The target is a YlxR domain-containing protein from Actinomycetes.

Target sequence: MSADGVDSTLVTRTCIGCRSRDAVTALVRLVAVPGETTTVVTPDPRRSMPGRGAHLHPDPRCLELARRRKAFGRALRLEGPLDLTPLDAVADRTMHQ

Starting binder sequence: SREKIRRQIRIFERALRAAQRRRRGSDAARRKMTHANFGNLIEQASWLAPPEDRAFLRGEMRELDRNAGLPADEFYRRVMEQIEELKRRFA

This is the structural model for those sequences.
Amino acid sequence: MSADGVDSTLVTRTCIGCRSRDAVTALVRLVAVPGETTTVVTPDPRRSMPGRGAHLHPDPRCLELARRRKAFGRALRLEGPLDLTPLDAVADRTMHQ
Amino acid sequence: SREKIRRQIRIFERALRAAQRRRRGSDAARRKMTHANFGNLIEQASWLAPPEDRAFLRGEMRELDRNAGLPADEFYRRVMEQIEELKRRFA
Repeated sequence: MSADGVDSTLVTRTCIGCRSRDAVTALVRLVAVPGETTTVVTPDPRRSMPGRGAHLHPDPRCLELARRRKAFGRALRLEGPLDLTPLDAVADRTMHQ
Repeated sequence: SREKIRRQIRIFERALRAAQRRRRGSDAARRKMTHANFGNLIEQASWLAPPEDRAFLRGEMRELDRNAGLPADEFYRRVMEQIEELKRRFA
């Protein structure tokens, strides 16, 4: 009966790798966090981090496309070198479901 | 793989220690950020972990959530203790 969450059921976002839209639940949110000397791009699977996010299919092809297109800096509005090491886990997500 | 989990732990630990040295923002904001970042680490580790490690990681998540109301310095100490447990588990 309660309609409190009804409006949010079909939220979509664009994957920064393949540039296709998908349900936000099918994508992994990525955020920038400060590292010691570089900005680190990390998955935010709990969607609990503040700030600008980017979205990516948890798929090796989409990760590779995003790397080739240098999409992370553009999508997150970041300058300079990025540590993308945490994103290695994104492709493994689908292997455990 | 265990190596990928170890790398994720190292990245998080370095970032946490750097953030604590800087001490920017309110205690509440720092606690919320640490909770969010460590919760994300535990979730990422569960993606990488084999089944025998997933119950351990679920326990770590429950402990993190139980500790979320502690004062910031005590919460930080508890998170550091959990990091050491993760390091031992995935050594």

All structures and outcomes here are predictions from a structural model, plausible but untested by experiment.

## A49G and D65E

Q: The starting binder is our first reference. Its loop residue A49 grazes the target's H96, and D65 in helix 3 grazes target R46. What do A49G and D65E do together?

A: The variant is a poorer predicted binder, and it cannot be placed reliably on the target. Such faint contacts do not explain the loss, and neither mutation can be blamed alone.

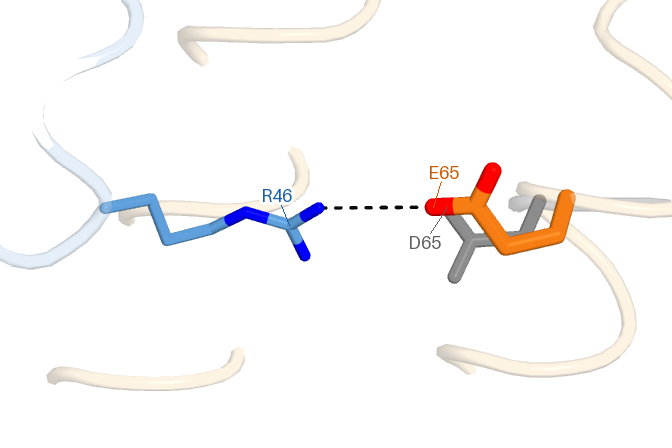
D65E near target R46, with the old side chain gray, the new one orange and target residues blue. Each close-up shows one of several predicted models, with close polar atoms joined by dashes; the description keeps to bonds found in a majority of the models.

## K4M

Q: K4, in binder helix 1, forms a salt bridge with target D92. What happens when K4M removes the charge?

A: Predicted affinity is about the same, so the reference stays. M4 rests against target D88, while binder Q8 loses a hydrogen bond. The salt bridge appears dispensable with methionine here.

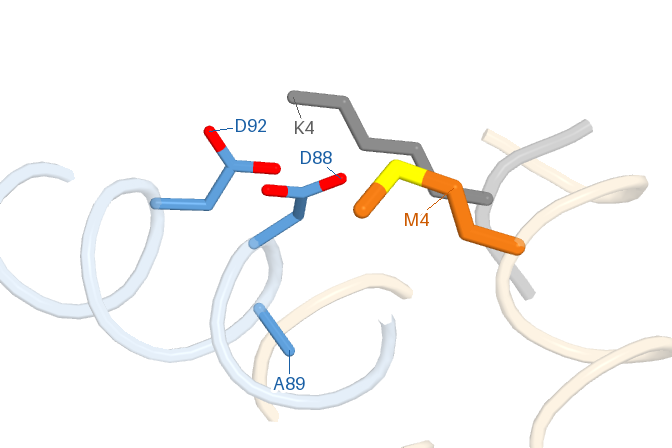
K4M with target D88, A89 and D92.

## W47A

Q: W47, in binder helix 2, lies against target P43, P45, A89 and R93 and makes a backbone hydrogen bond to H96. How does W47A fare?

A: It is predicted to bind far worse, and no dependable binding position emerges. A methyl group probably cannot replace the broad indole ring across these residues.

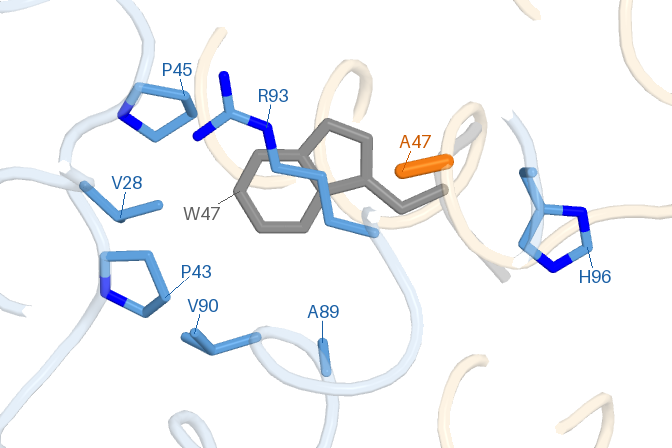
W47A laid onto the reference pose, with target V28, P43, P45, A89, V90, R93 and H96.

## Q8F

Q: Q8, in binder helix 1, touches target P86 and hydrogen-bonds to its backbone. What follows from Q8F?

A: Predicted affinity is lower, and the binder's placement becomes uncertain. Phenylalanine cannot donate a side-chain hydrogen bond and may be too bulky here.

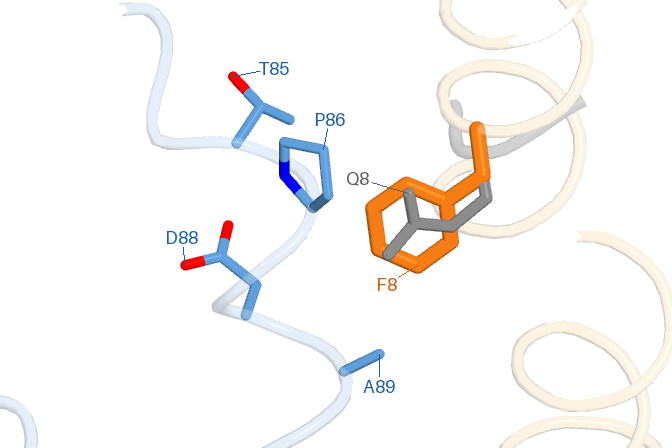
Q8F with target T85, P86, D88 and A89.

## Q44L

Q: Q44, in binder helix 2, touches target P43 and hydrogen-bonds to its backbone and to T42. What does Q44L do?

A: The variant is a far better predicted binder and becomes the reference. L44 sits against target P43 and P45, while binder W47 trades target P43 and A89 for V28. This proline-rich surface probably rewards nonpolar contact more than the lost hydrogen bonds.

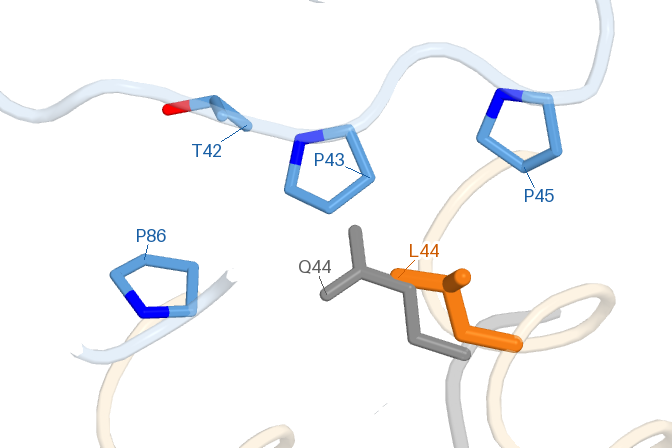
Q44L with target T42, P43, P45 and P86.

## W47A alongside L44

Q: Binder W47 now touches target V28, P45 and R93. What does W47A do in this setting?

A: It is predicted to bind worse than the reference. A47 keeps no consistent contact with the target, suggesting that the large ring still matters with L44 present.

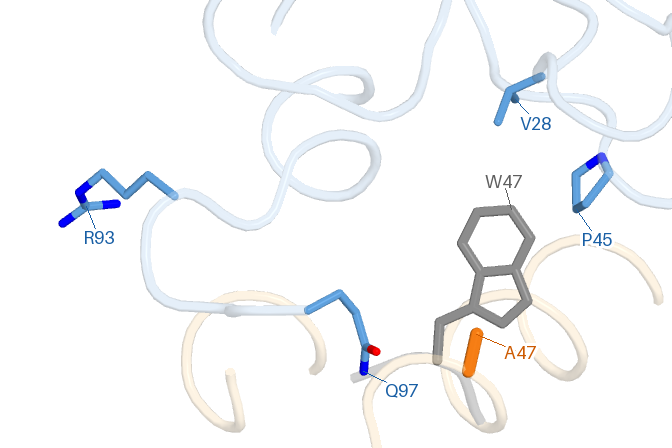
W47A with target V28, P45, R93 and Q97.

## N37L

Q: N37, in binder helix 2, leans on target M49. Does the nonpolar mutation N37L change anything?

A: Predicted binding is essentially unchanged, and N37 stays. L37 reaches target V33 as well as M49, but binder R7 loses a salt bridge to target D88, and Q8 its hydrogen bond. The gains and losses may cancel.

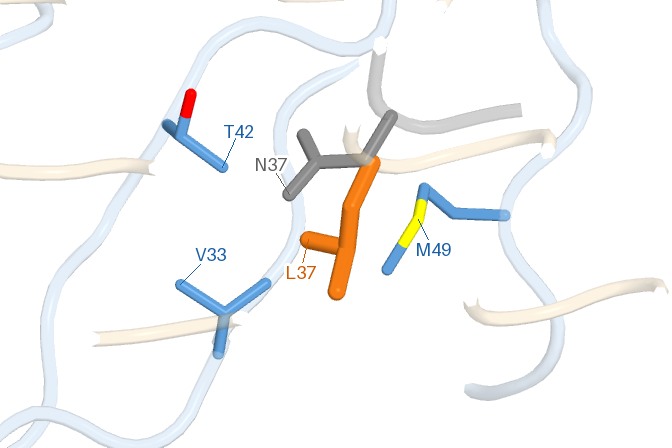
N37L with target V33, T42 and M49.

## L48Y

Q: L48, in binder helix 2, contacts target A89. How does the larger side chain of L48Y compare?

A: This is a comparable predicted binder, so the reference keeps leucine. Y48 still touches A89 and adds a hydrogen bond to its backbone. The site seems to accept a ring without rewarding it.

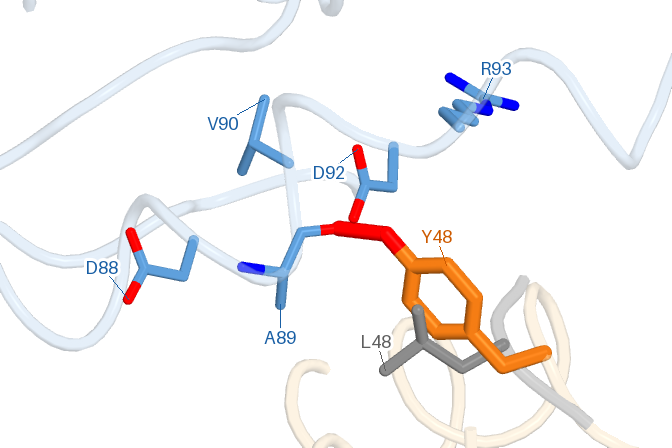
L48Y with target D88, A89, V90, D92 and R93.

## I11V

Q: I11, in binder helix 1, meets target T85 and P86. What comes of trimming one carbon with I11V?

A: Predicted affinity is far higher, and this variant, carrying V11 and L44, becomes the reference. V11 retains both contacts and adds target V40, while binder Q8 shifts its hydrogen bond from the backbone of target P86 to that of T85. The smaller side chain may let the helix settle more snugly.

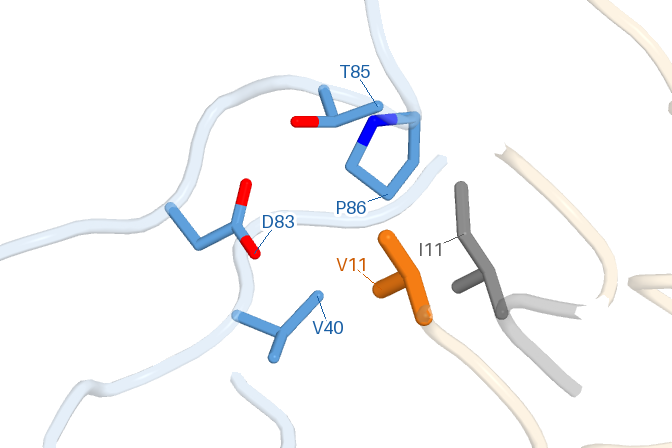
I11V with target V40, D83, T85 and P86.

## N37L alongside V11

Q: Binder N37 now touches both V33 and M49 on the target. How does N37L fare here?

A: The variant is predicted to bind worse. L37 touches only V33, and binder R22 loses a hydrogen bond to the backbone of target G35. The mutation's effect apparently depends on how the rest of the binder sits.

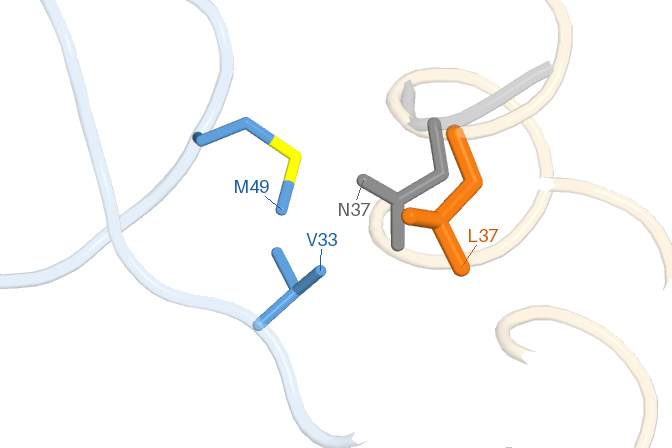
N37L with target V33 and M49.

## L48G

Q: In this reference, binder L48 rests on target A89 and D92. What happens when L48G removes the side chain?

A: Predicted affinity is lower. G48 only brushes target D92 and H96, and neighbouring binder W47 loses target P43 and A89. Lost packing, perhaps with a less stable helix, is the likely cause.

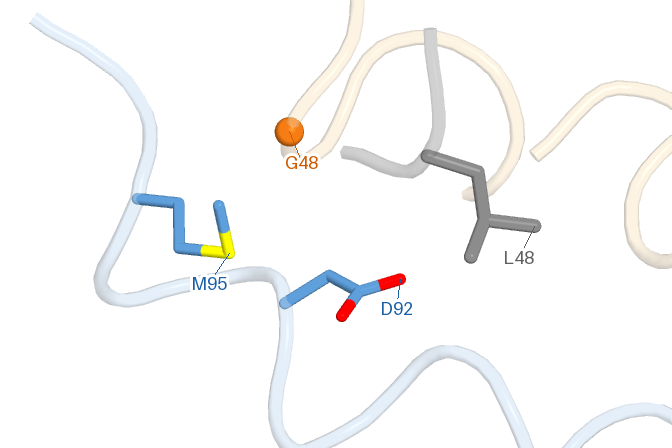
L48G, with the old binder laid onto the new pose, near target D92 and M95.

## A15L and N37L

Q: A15, in binder helix 1, skims target V33, P34 and G35, while binder N37 contacts V33 and M49. What results from pairing A15L with N37L?

A: The pair is predicted to bind about as well as the reference and is not kept. L15 meets target V33 and V40, and L37 holds V33 and M49. Since N37L alone lowers predicted affinity in this background, A15L seems to compensate.

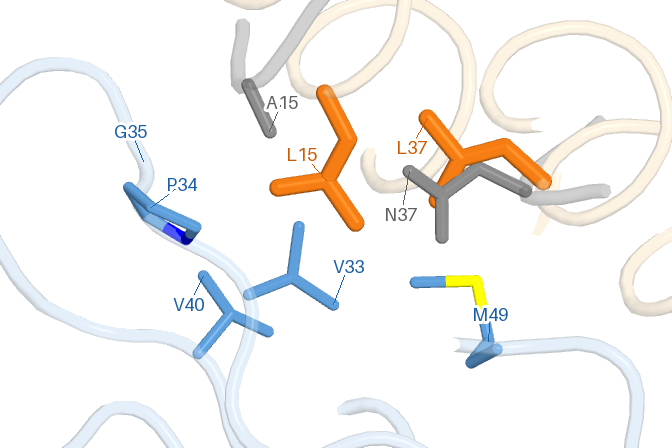
A15L and N37L with target V33, P34, G35, V40 and M49.

## K4Y

Q: Binder K4 lies against target D92 and forms a salt bridge with it. What does K4Y do?

A: It gives a far poorer predicted binder, with no trustworthy placement. Methionine is tolerated in the starting design, so the rigid ring may matter more than the lost charge, although the backgrounds differ.

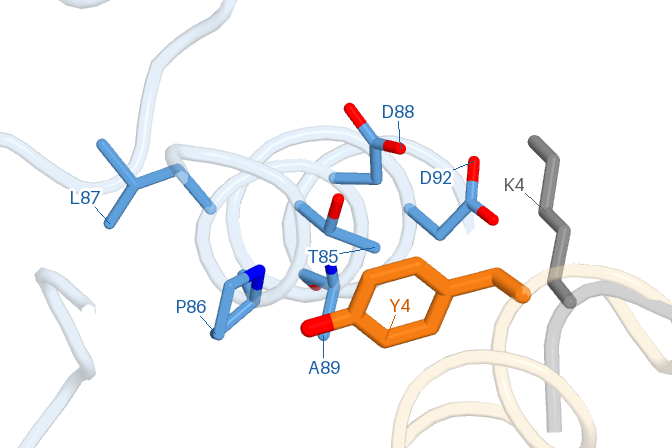
K4Y laid onto the reference pose, with target T85, P86, L87, D88, A89 and D92.

## V11E

Q: Binder V11 sits among target V40, T85 and P86. How does the charged mutation V11E compare?

A: Predicted affinity is far lower, and the arrangement of the complex is uncertain. Glutamate probably pays for burying its charge in a largely nonpolar site, and nearby target D83 may repel it.

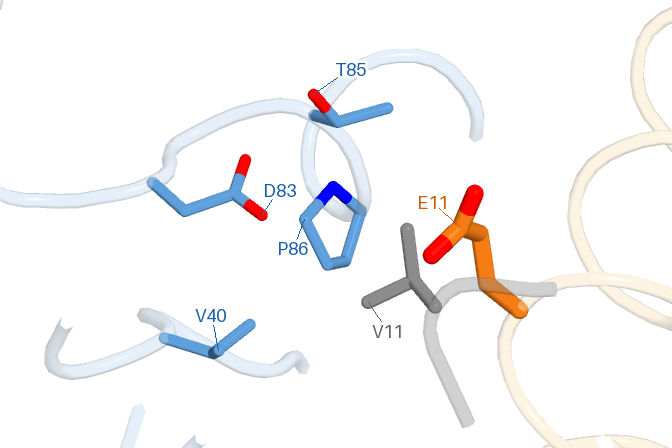
V11E with target V40, D83, T85 and P86.

## A18Y and N37I

Q: A18, in binder helix 1, touches target E36, and binder N37 touches target V33 and M49. What do A18Y and N37I do together?

A: The variant is predicted to bind better, and both mutations enter the reference. Y18 spreads over target P34, G35 and E36, while I37 contacts V33. Binder F12 and L44 also reach target P86. Wider coverage of the loop may help, but neither mutation is tested alone.

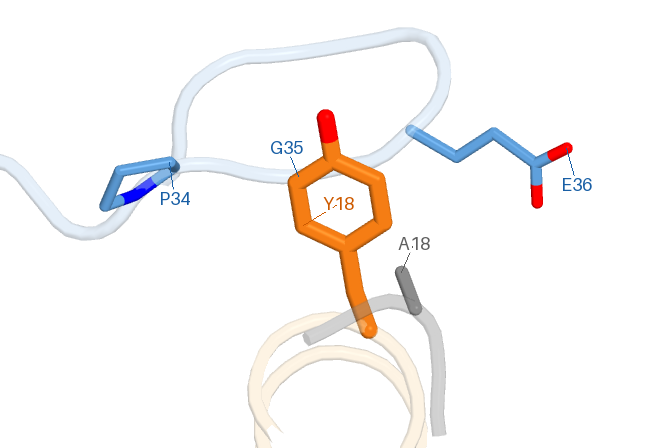
A18Y with target P34, G35 and E36.

## H35R

Q: H35, in binder helix 2, makes only glancing contact with target R46. What is the effect of H35R?

A: Predicted affinity hardly moves, and the reference keeps histidine. R35 brings a positive charge close to that of R46, but these flexible side chains may be solvated enough to soften the repulsion.

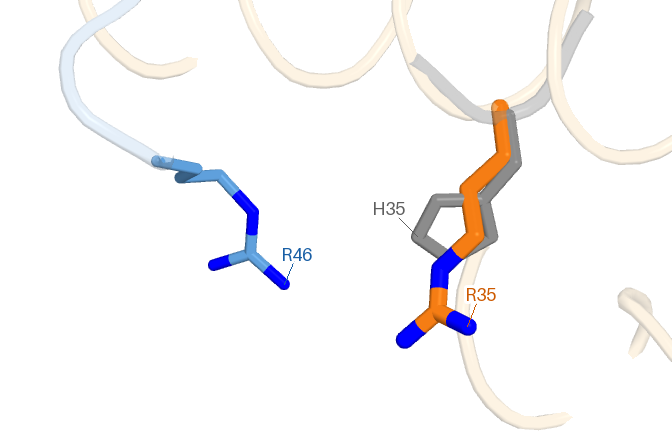
H35R with target R46.

## What the target wants

The best design carries I11V, A18Y, N37I and Q44L. It is a far better predicted binder than the start, and its interface is modelled with confidence.

Final binder sequence: SREKIRRQIRVFERALRYAQRRRRGSDAARRKMTHAIFGNLIELASWLAPPEDRAFLRGEMRELDRNAGLPADEFYRRVMEQIEELKRRFA

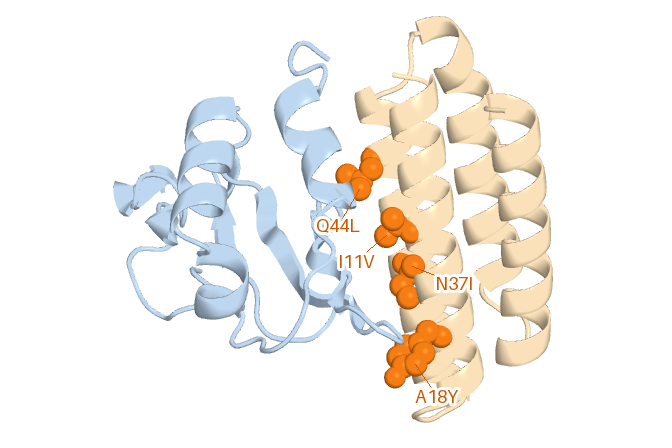
The final complex, with the target pale blue, the binder pale orange and side chains that differ from the start as orange spheres.

The predictions favor a nonpolar core on binder helices 1 and 2, sized to fit the target's prolines. Position 11 suits a small valine against target V40, T85 and P86. Position 44 prefers leucine to glutamine beside target P43, and position 47 calls for tryptophan's broad ring across target P43, P45, A89, V90 and R93. Position 48 needs some bulk against target A89, which leucine or tyrosine supplies.

Around that core, the predictions favor keeping binder Q8, which hydrogen-bonds to the target backbone, a flexible side chain such as lysine or methionine at position 4, and Y18 with I37 as a pair. They argue against aromatic rings at positions 4 and 8, a negative charge at 11, stripping the side chain at 47 or 48, N37L alone once V11 is present, and the combination of A49G and D65E.